The target is a carrier domain-containing protein from Actinomycetes.

Target sequence: MLNDAHITDIVTSAIIDLLGDLHDEHDDIPLDATFAEVGLNSLMLARLVIALETEVGVDPFTGDRSIVDVHTVRELVAVYAEVAGDEQSAALAR

Starting binder sequence: SNHREKYLSIFYGKPFNESPALREIGKKFLEKMEAVPDDDSPESRKAYKKAADDAFAEMMKLLRQ

A model of the two together, with the target as the first chain:
């Protein structure tokens, strides 16, 4: 079962992996930081979204939601948690 | 279609933390993404991932210099 804490761990770990040796002081990723503030660039953000689709198992950016409206790590976690929760609810209802 | 649009929107919207060299890597990435068939096939998904992996490797080479 994917919950907010588990998705937070997935997202923050993926960001740390992208940064690698570029950010030696990344013990914790500040959730209220923007992607730019944590040291990501546009290419890293694209790579992150691809990685998260596989790791979380959902794609929240289909239809009317766009990644350009997501600015912070916390917002990214919230988007994945919302969609993952909706899919779990649909599966249980069957 | 939605796979292509989400990656394109990151670059056509408001790119951030870019340099001219990073912008060129991003342009190559977008050209590869636009060349992938707009379907949901396993081959297309592999092509998206490969394009992203190649662009990321090129970026890391640039940033480590």
């Amino acid at each position: 079962m994917l919950n907010d804490a588990h998705i937070t761990d997935i997202v923050t770990s993926a960001i740390i992996d992208l940064l690698g040796d570029l950010h030696d002081e990344h013990d914790d990723i500040p959730l209220d930081a923007t992607f730019a503030e944590v040291g990501l660039n546009s290419l890293m953000l694209a790579r992150l979204v691809i990685a998260l689709e596989t790791e979380v198992g959902v794609d929240p950016f289909t239809g009317d939601r766009s990644i350009v409206d997501v600015h912070t790590v916390r917002e990214l976690v919230a988007v994945y948690a919302e969609v993952a929760g909706d899919e779990q609810s649909a599966a249980l209802a069957r | 279609s939605n796979h292509r649009e989400k990656y394109l929107s990151i670059f056509y919207g408001k790119p951030f933390n870019e340099s001219p060299a990073l912008r060129e890597i991003g342009k190559k990435f977008l050209e590869k993404m636009e060349a992938v068939p707009d379907d949901d096939s396993p081959e297309s998904r592999k092509a998206y991932k490969k394009a992203a992996d190649d662009a990321f490797a090129e970026m890391m080479k640039l940033l480590r210099q």

All structures and binding changes described here are computational predictions, not experimental observations.

## Mutant 1

Phe16Gly + Met59Tyr is predicted to bind more weakly than the starting design. The binder's loop residue Phe16 lies against the target's Phe35, Ala36, Leu40, Asn41, Ser42 and Leu45, contacts that glycine loses. In binder helix 3, Tyr59 trades the target's Met44 for a hydrogen bond to Asn41. Losing the phenyl ring is a plausible cause, though neither mutation is isolated.

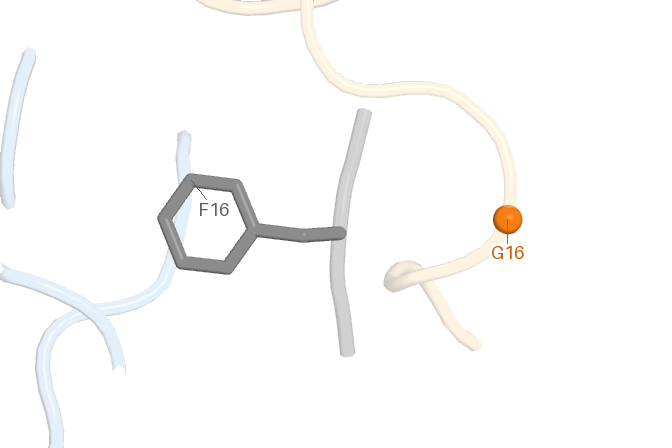
Phe16Gly, with the old binder overlaid on the new pose and no target residue near enough to draw; close-ups show old side chains gray, new ones orange and target residues blue. The close-ups each come from a single predicted structure, whose polar contacts are dashed; the text counts only contacts that most of the models share.

## Mutant 2

Asn17Gln + Leu22Ile leaves predicted affinity about the same. The longer Gln17 loses the loop's hydrogen bonds to the target backbone at Ala36 and Leu40, while binder position 22 remains marginal. The binder's Lys14 gains backbone partners in the target's Ile67 and Val70, which may compensate.

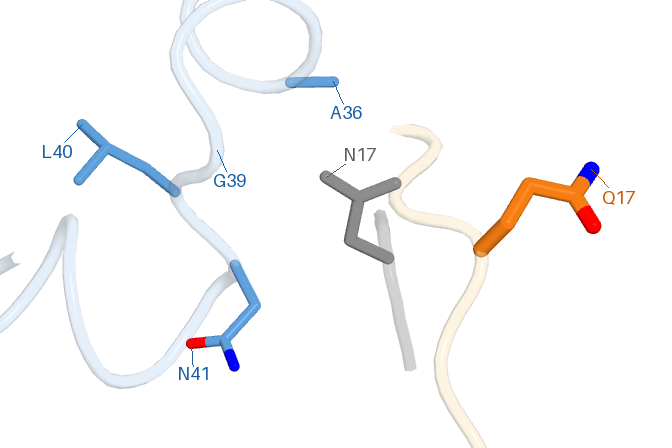
Asn17Gln with target Ala36, Gly39, Leu40 and Asn41.

## Mutant 3

Tyr7Ala + Phe16Leu is predicted to be harmless. In binder helix 1, Ala7 gives up tyrosine's contact with the target's Ile50, and Leu16 only grazes the target's Ser42. The pose shifts, and the contacts do not explain why these losses are tolerated.

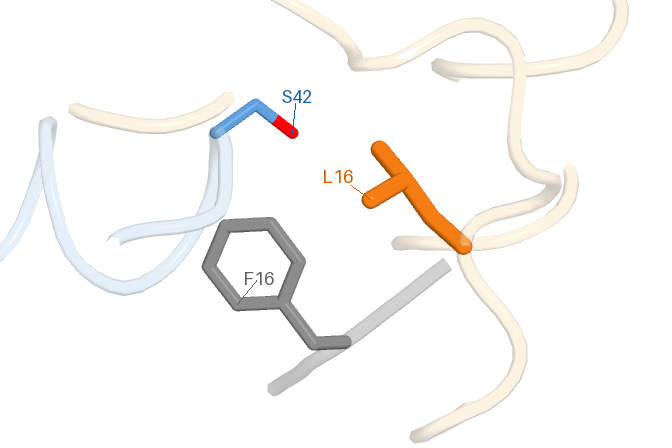
Phe16Leu with target Ser42, the old binder overlaid on the new pose.

## Mutant 4

Glu18Asp + Met60Arg is about as likely to bind, by the model, but docks differently. Binder position 18 stays peripheral. Arg60 leaves the target's Leu22 for Val49 and forms salt bridges with its Glu53 and Asp59, an acidic pair suited to a positive side chain. The starting design remains the best so far.

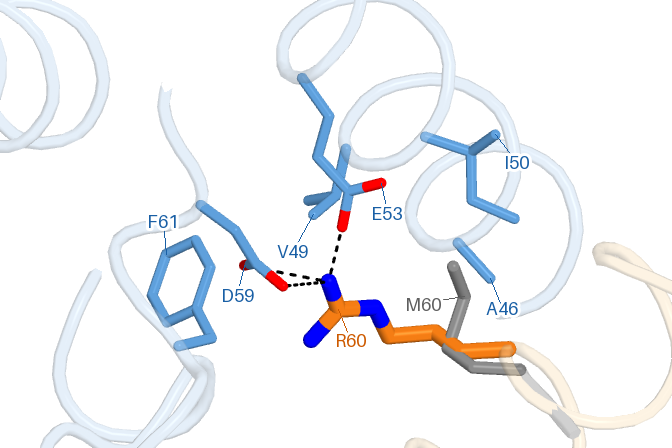
Met60Arg with target Ala46, Val49, Ile50, Glu53, Asp59 and Phe61, the old binder overlaid on the new pose.

## Mutant 5

Ser9Thr is far inferior by the score, and the model cannot place the binder reliably. Ser9, in binder helix 1, only brushes the target's Ser66, Ile67 and Val68. A branched side chain might crowd this edge or strain the helix, but such light contacts leave the size of the effect unexplained.

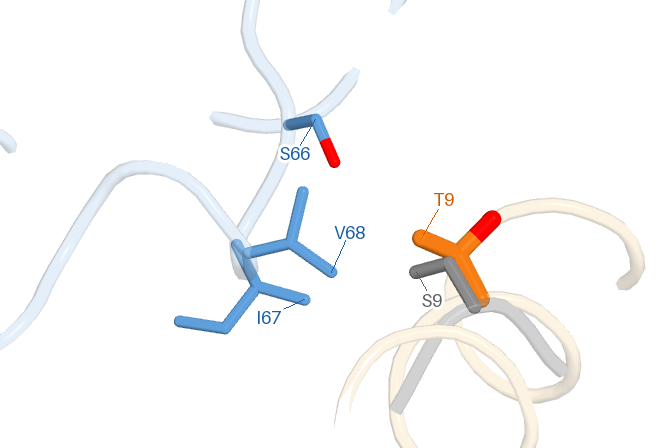
Ser9Thr with target Ser66, Ile67 and Val68.

## Mutant 6

Tyr48Arg is predicted to bind much more tightly and is carried forward. Both side chains, in binder helix 3, merely skim the target's Ile50. The binder's loop rearranges its contacts: Phe16 loses hydrogen bonds to the target's Ser42, Lys14 bonds to the backbone of the target's Ile67 and Val70, and Glu18 meets the target's Asn41. Mutant 2 shows these same changes without benefit, so the contacts do not account for the gain.

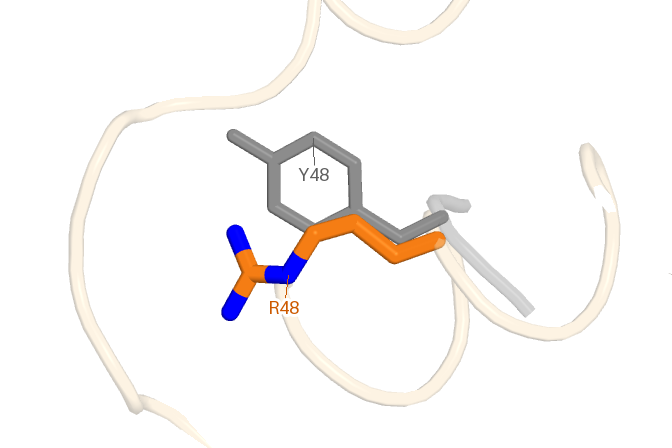
Tyr48Arg, with no target residue near enough to draw.

## Mutant 7

Met59Tyr, now alone and on the Arg48 design, is predicted to be neutral and is not kept. Flexible methionine reaches the target's Leu22, Leu43 and Met44, whereas tyrosine retains only Leu43. New contacts elsewhere may offset this. The result suggests that Phe16Gly causes the loss in mutant 1, although the background differs.

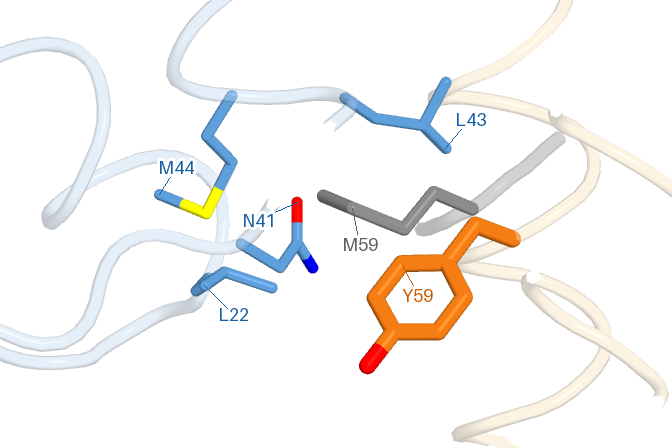
Met59Tyr with target Leu22, Asn41, Leu43 and Met44.

## Mutant 8

Lys6Val + Leu22Asn is far less likely to bind, by the model, and yields no reliable pose. The binder's Lys6 pairs with the target's Glu53 and Asp59 and rests on its Phe61, and short, uncharged valine cannot form those salt bridges. Asn22 replaces a binder leucine lying against the target's Asn41 and Leu43 with a polar group. Either change could be responsible.

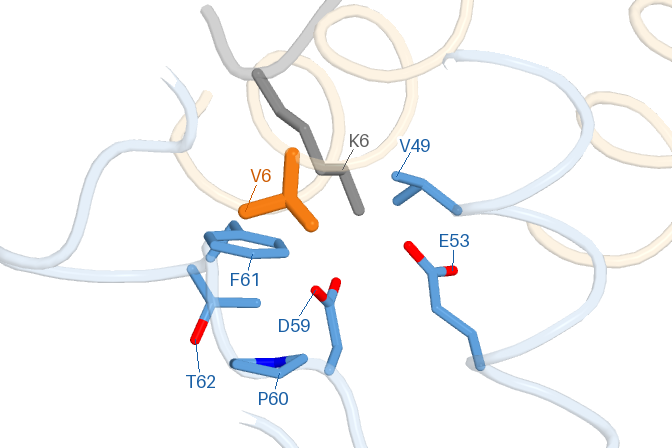
Lys6Val with target Val49, Glu53, Asp59, Pro60, Phe61 and Thr62, the mutant overlaid on the earlier pose.

## Mutant 9

Predicted affinity is much lower for Glu18Phe + Arg48Ala. The binder's Glu18 now hydrogen-bonds to both the side chain and backbone of the target's Ser42, which a phenyl ring cannot do; Phe18 touches only Asn41. Ala48 has no lasting contact and removes the arginine behind the earlier gain, so the loss need not come from position 18.

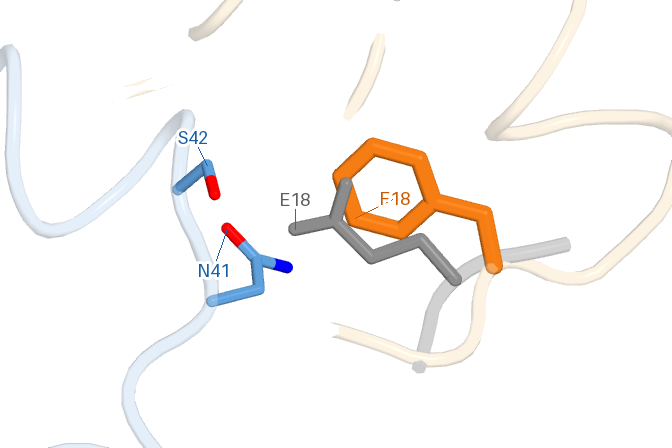
Glu18Phe with target Asn41 and Ser42.

## Mutant 10

Lys6Arg + Ile10Asp is predicted to be very harmful. The binder's Ile10 nestles among the target's Ser42, Leu45, Ala46 and Ile67, a largely nonpolar patch where burying a carboxylate should be costly. The binder adopts another pose, in which neither new residue holds a contact. Since arginine preserves the charge at position 6, Asp10 is the likelier cause.

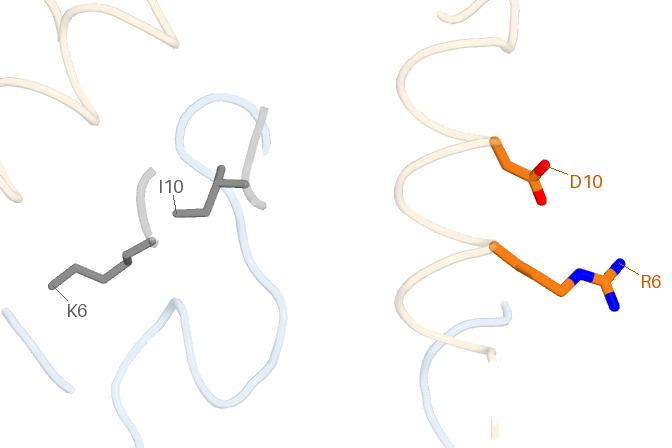
Ile10Asp and Lys6Arg, the old binder overlaid on the new pose, with no target residue near enough to draw.

## Mutant 11

Phe11Lys + Glu18Gln is predicted to bind far more weakly, again in a different pose. Phe11, in binder helix 1, covers the target's Ser42 and Leu43, while Lys11 makes no stable contact. Gln18 loses the hydrogen bonds to Ser42 and only grazes Leu43. Charge probably suits this leucine surface poorly, but the two effects cannot be separated.

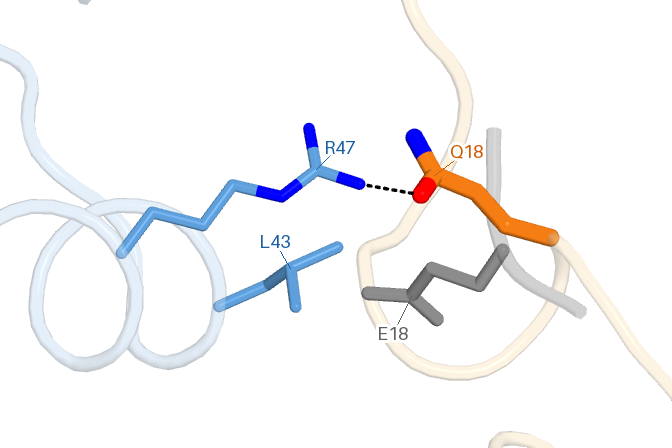
Glu18Gln with target Leu43 and Arg47, the old binder overlaid on the new pose.

## Mutant 12

Phe16Ala is far inferior by the score. Alanine keeps none of the ring's contacts with the target, from Phe35 to Leu45, and new packing by the binder's Lys6, Phe11 and Lys14 does not make up for them. This single mutation suggests that the site needs hydrophobic bulk, which leucine in mutant 3 at least retains.

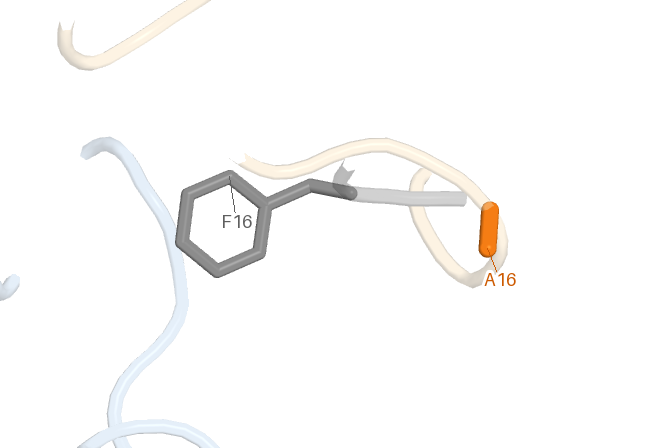
Phe16Ala, the old binder overlaid on the new pose, with no target residue near enough to draw.

## Mutant 13

Lys14Tyr + Phe56Ile has higher predicted affinity and becomes the best design so far. In the binder's loop, Tyr14 keeps lysine's contact with the target's Phe35 and both backbone hydrogen bonds, while adding packing against Leu45, Ile67 and Val68. In binder helix 3, Ile56 exchanges the target's Leu18 and Asp21 for Leu43, retaining Met44 and Arg47. Both plausibly improve the hydrophobic fit, and neither can take sole credit.

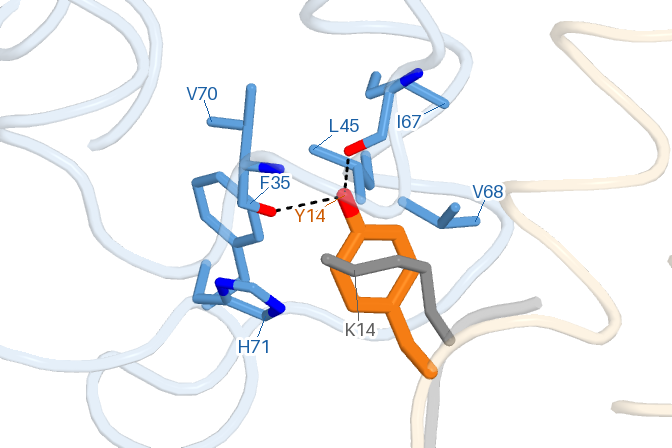
Lys14Tyr with target Phe35, Leu45, Ile67, Val68, Val70 and His71.

## Mutant 14

Asn2Phe + Arg48Met is less likely to bind, by the model. Near the binder's N-terminus, Phe2 loses asparagine's faint contacts with the target's Phe61, Thr62 and Gly63. Met48, like arginine, only skims the target's Ile50. These small changes explain little, although both mutants that replace Arg48 fare worse.

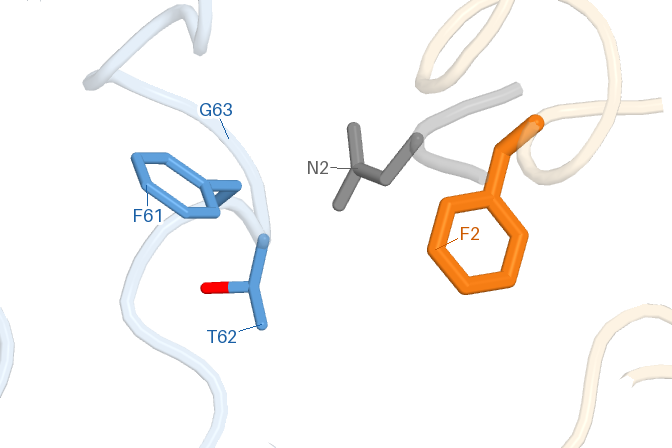
Asn2Phe with target Phe61, Thr62 and Gly63.

## Mutant 15

Leu63Glu is predicted to be harmful. Near the end of binder helix 3, leucine rests against the target's Leu22, which glutamate scarcely reaches. The binder's Glu18 also loses its hydrogen bond to the backbone of the target's Ser42. The cost may reflect lost nonpolar packing, added negative charge near an acidic target, or both.

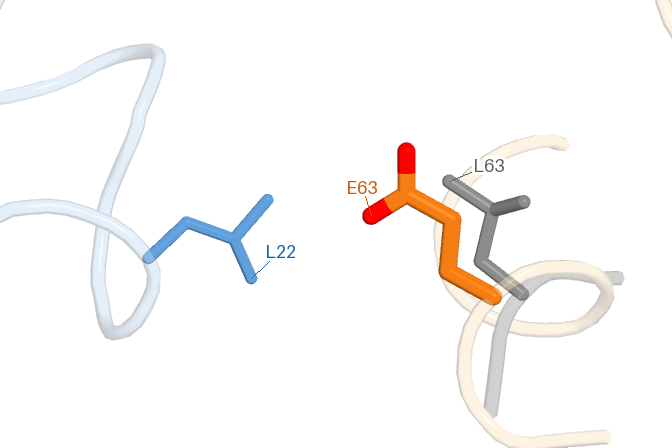
Leu63Glu with target Leu22.

## Mutant 16

Phe16Thr + Asp53Tyr is much less likely to bind, by the model, which finds no dependable pose. Small, polar threonine replaces the binder's loop phenylalanine, and tyrosine removes the charge with which the binder's Asp53 pairs with the target's Arg47. Given the alanine result, position 16 could suffice to explain the loss, so the salt bridge's value remains uncertain.

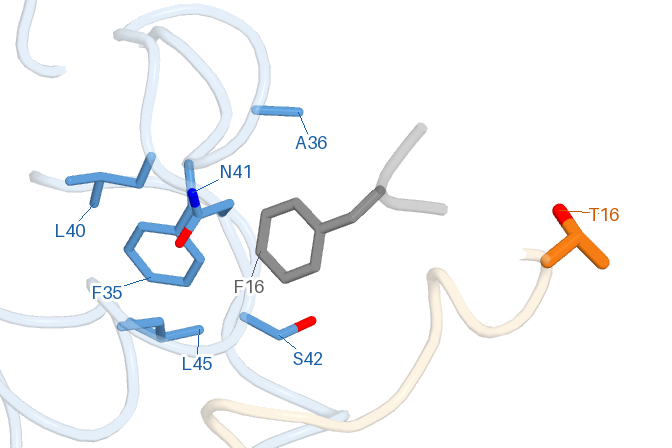
Phe16Thr with target Phe35, Ala36, Leu40, Asn41, Ser42 and Leu45, the mutant overlaid on the earlier pose.

## Mutant 17

Predicted affinity is lower for Asn2His + Phe16Asn. The binder's His2 settles against the target's Thr62, but Asn16 retains only a faint touch on the target's Ser42. This fits the inference that small or polar residues substitute poorly at binder position 16.

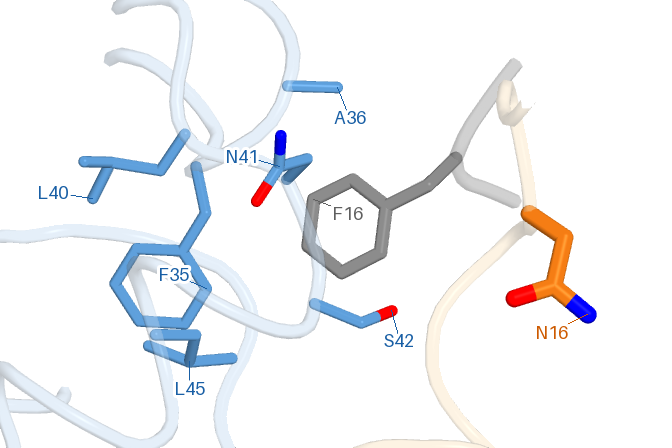
Phe16Asn with target Phe35, Ala36, Leu40, Asn41, Ser42 and Leu45.

## Mutant 18

Ala51Leu + Met60Glu is predicted to bind more tightly, and both mutations are kept. Neither new residue, both in binder helix 3, has a lasting target contact, and Glu60 gives up methionine's packing against the target's Asp21 and Leu22. The binder's Lys6 and Ala55 gain the target's Val49 and Leu43, respectively, but other contacts vanish, so the interface offers no clear explanation.

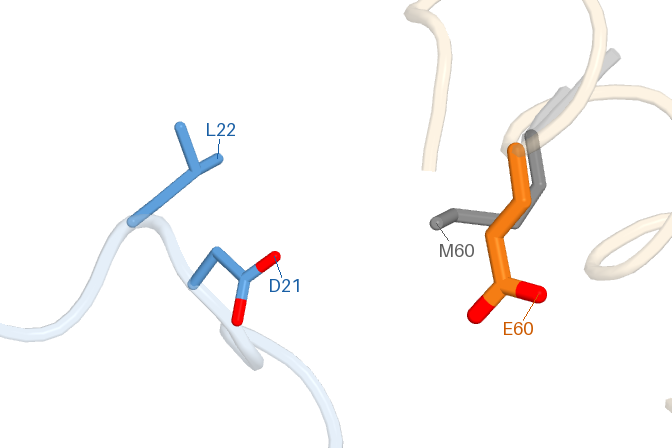
Met60Glu with target Asp21 and Leu22.

## Mutant 19

Glu18Thr is about equal by the score and is not kept. The shorter threonine loses contact with the target's Asn41 and Ser42. Meanwhile, the binder's Tyr14 moves its hydrogen bonds from the target backbone at Ile67 and Val70 to Phe35, Ala36 and Leu40. The loop apparently has alternative ways to attach, making Glu18 replaceable here.

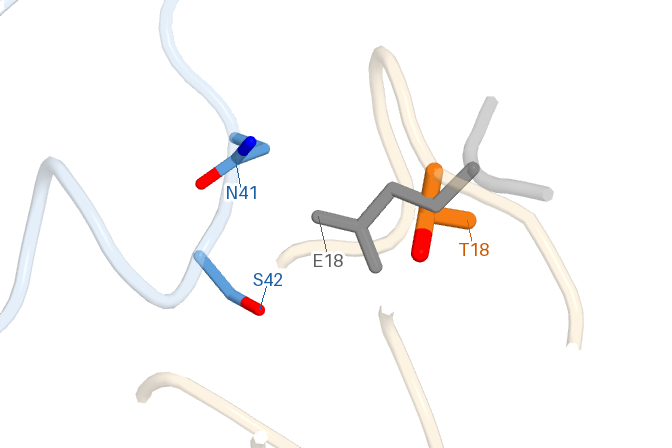
Glu18Thr with target Asn41 and Ser42.

## What the target wants from a binder

The best design overall is mutant 18, which carries Lys14Tyr + Tyr48Arg + Ala51Leu + Phe56Ile + Met60Glu. It has a confidently modelled interface and is far superior to the starting design by the score.

Final binder sequence: SNHREKYLSIFYGYPFNESPALREIGKKFLEKMEAVPDDDSPESRKARKKLADDAIAEMEKLLRQ

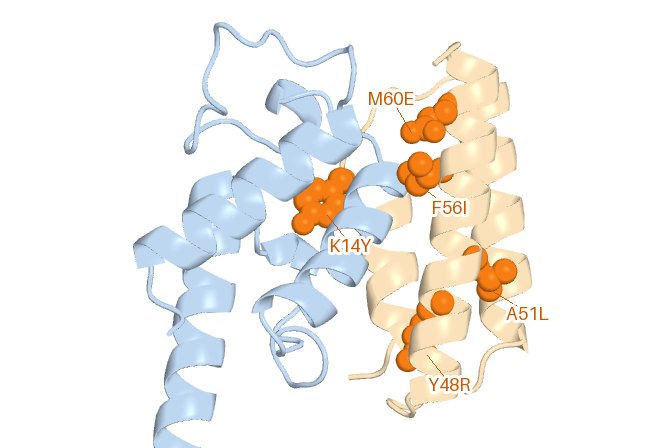
The final complex, with the target pale blue, the binder pale orange and side chains differing from the start as orange spheres.

The predictions favor a hydrophobic interface with charged partners at its edges. In the binder's loop, position 16 needs a large nonpolar side chain, with phenylalanine covering the target's Phe35, Leu40 and Leu45, and Tyr14 extends that packing to the target's Val68. The binder's Ile10 sits against the target's Leu45, Ala46 and Ile67, while binder Phe11, Ile56 and Met59 surround the target's Leu43.

The binder's Lys6 and Asp53 complement the target's Asp59 and Arg47, respectively, although neither is tested alone. Binder Arg48 gives the largest predicted gain despite little direct contact, whereas positions 17, 18 and 59 tolerate some change. The predictions argue against small or polar residues at binder position 16, threonine at 9 and glutamate at 63 and, on the evidence of paired mutations only, against charge at 10 or 11 and replacement of Arg48.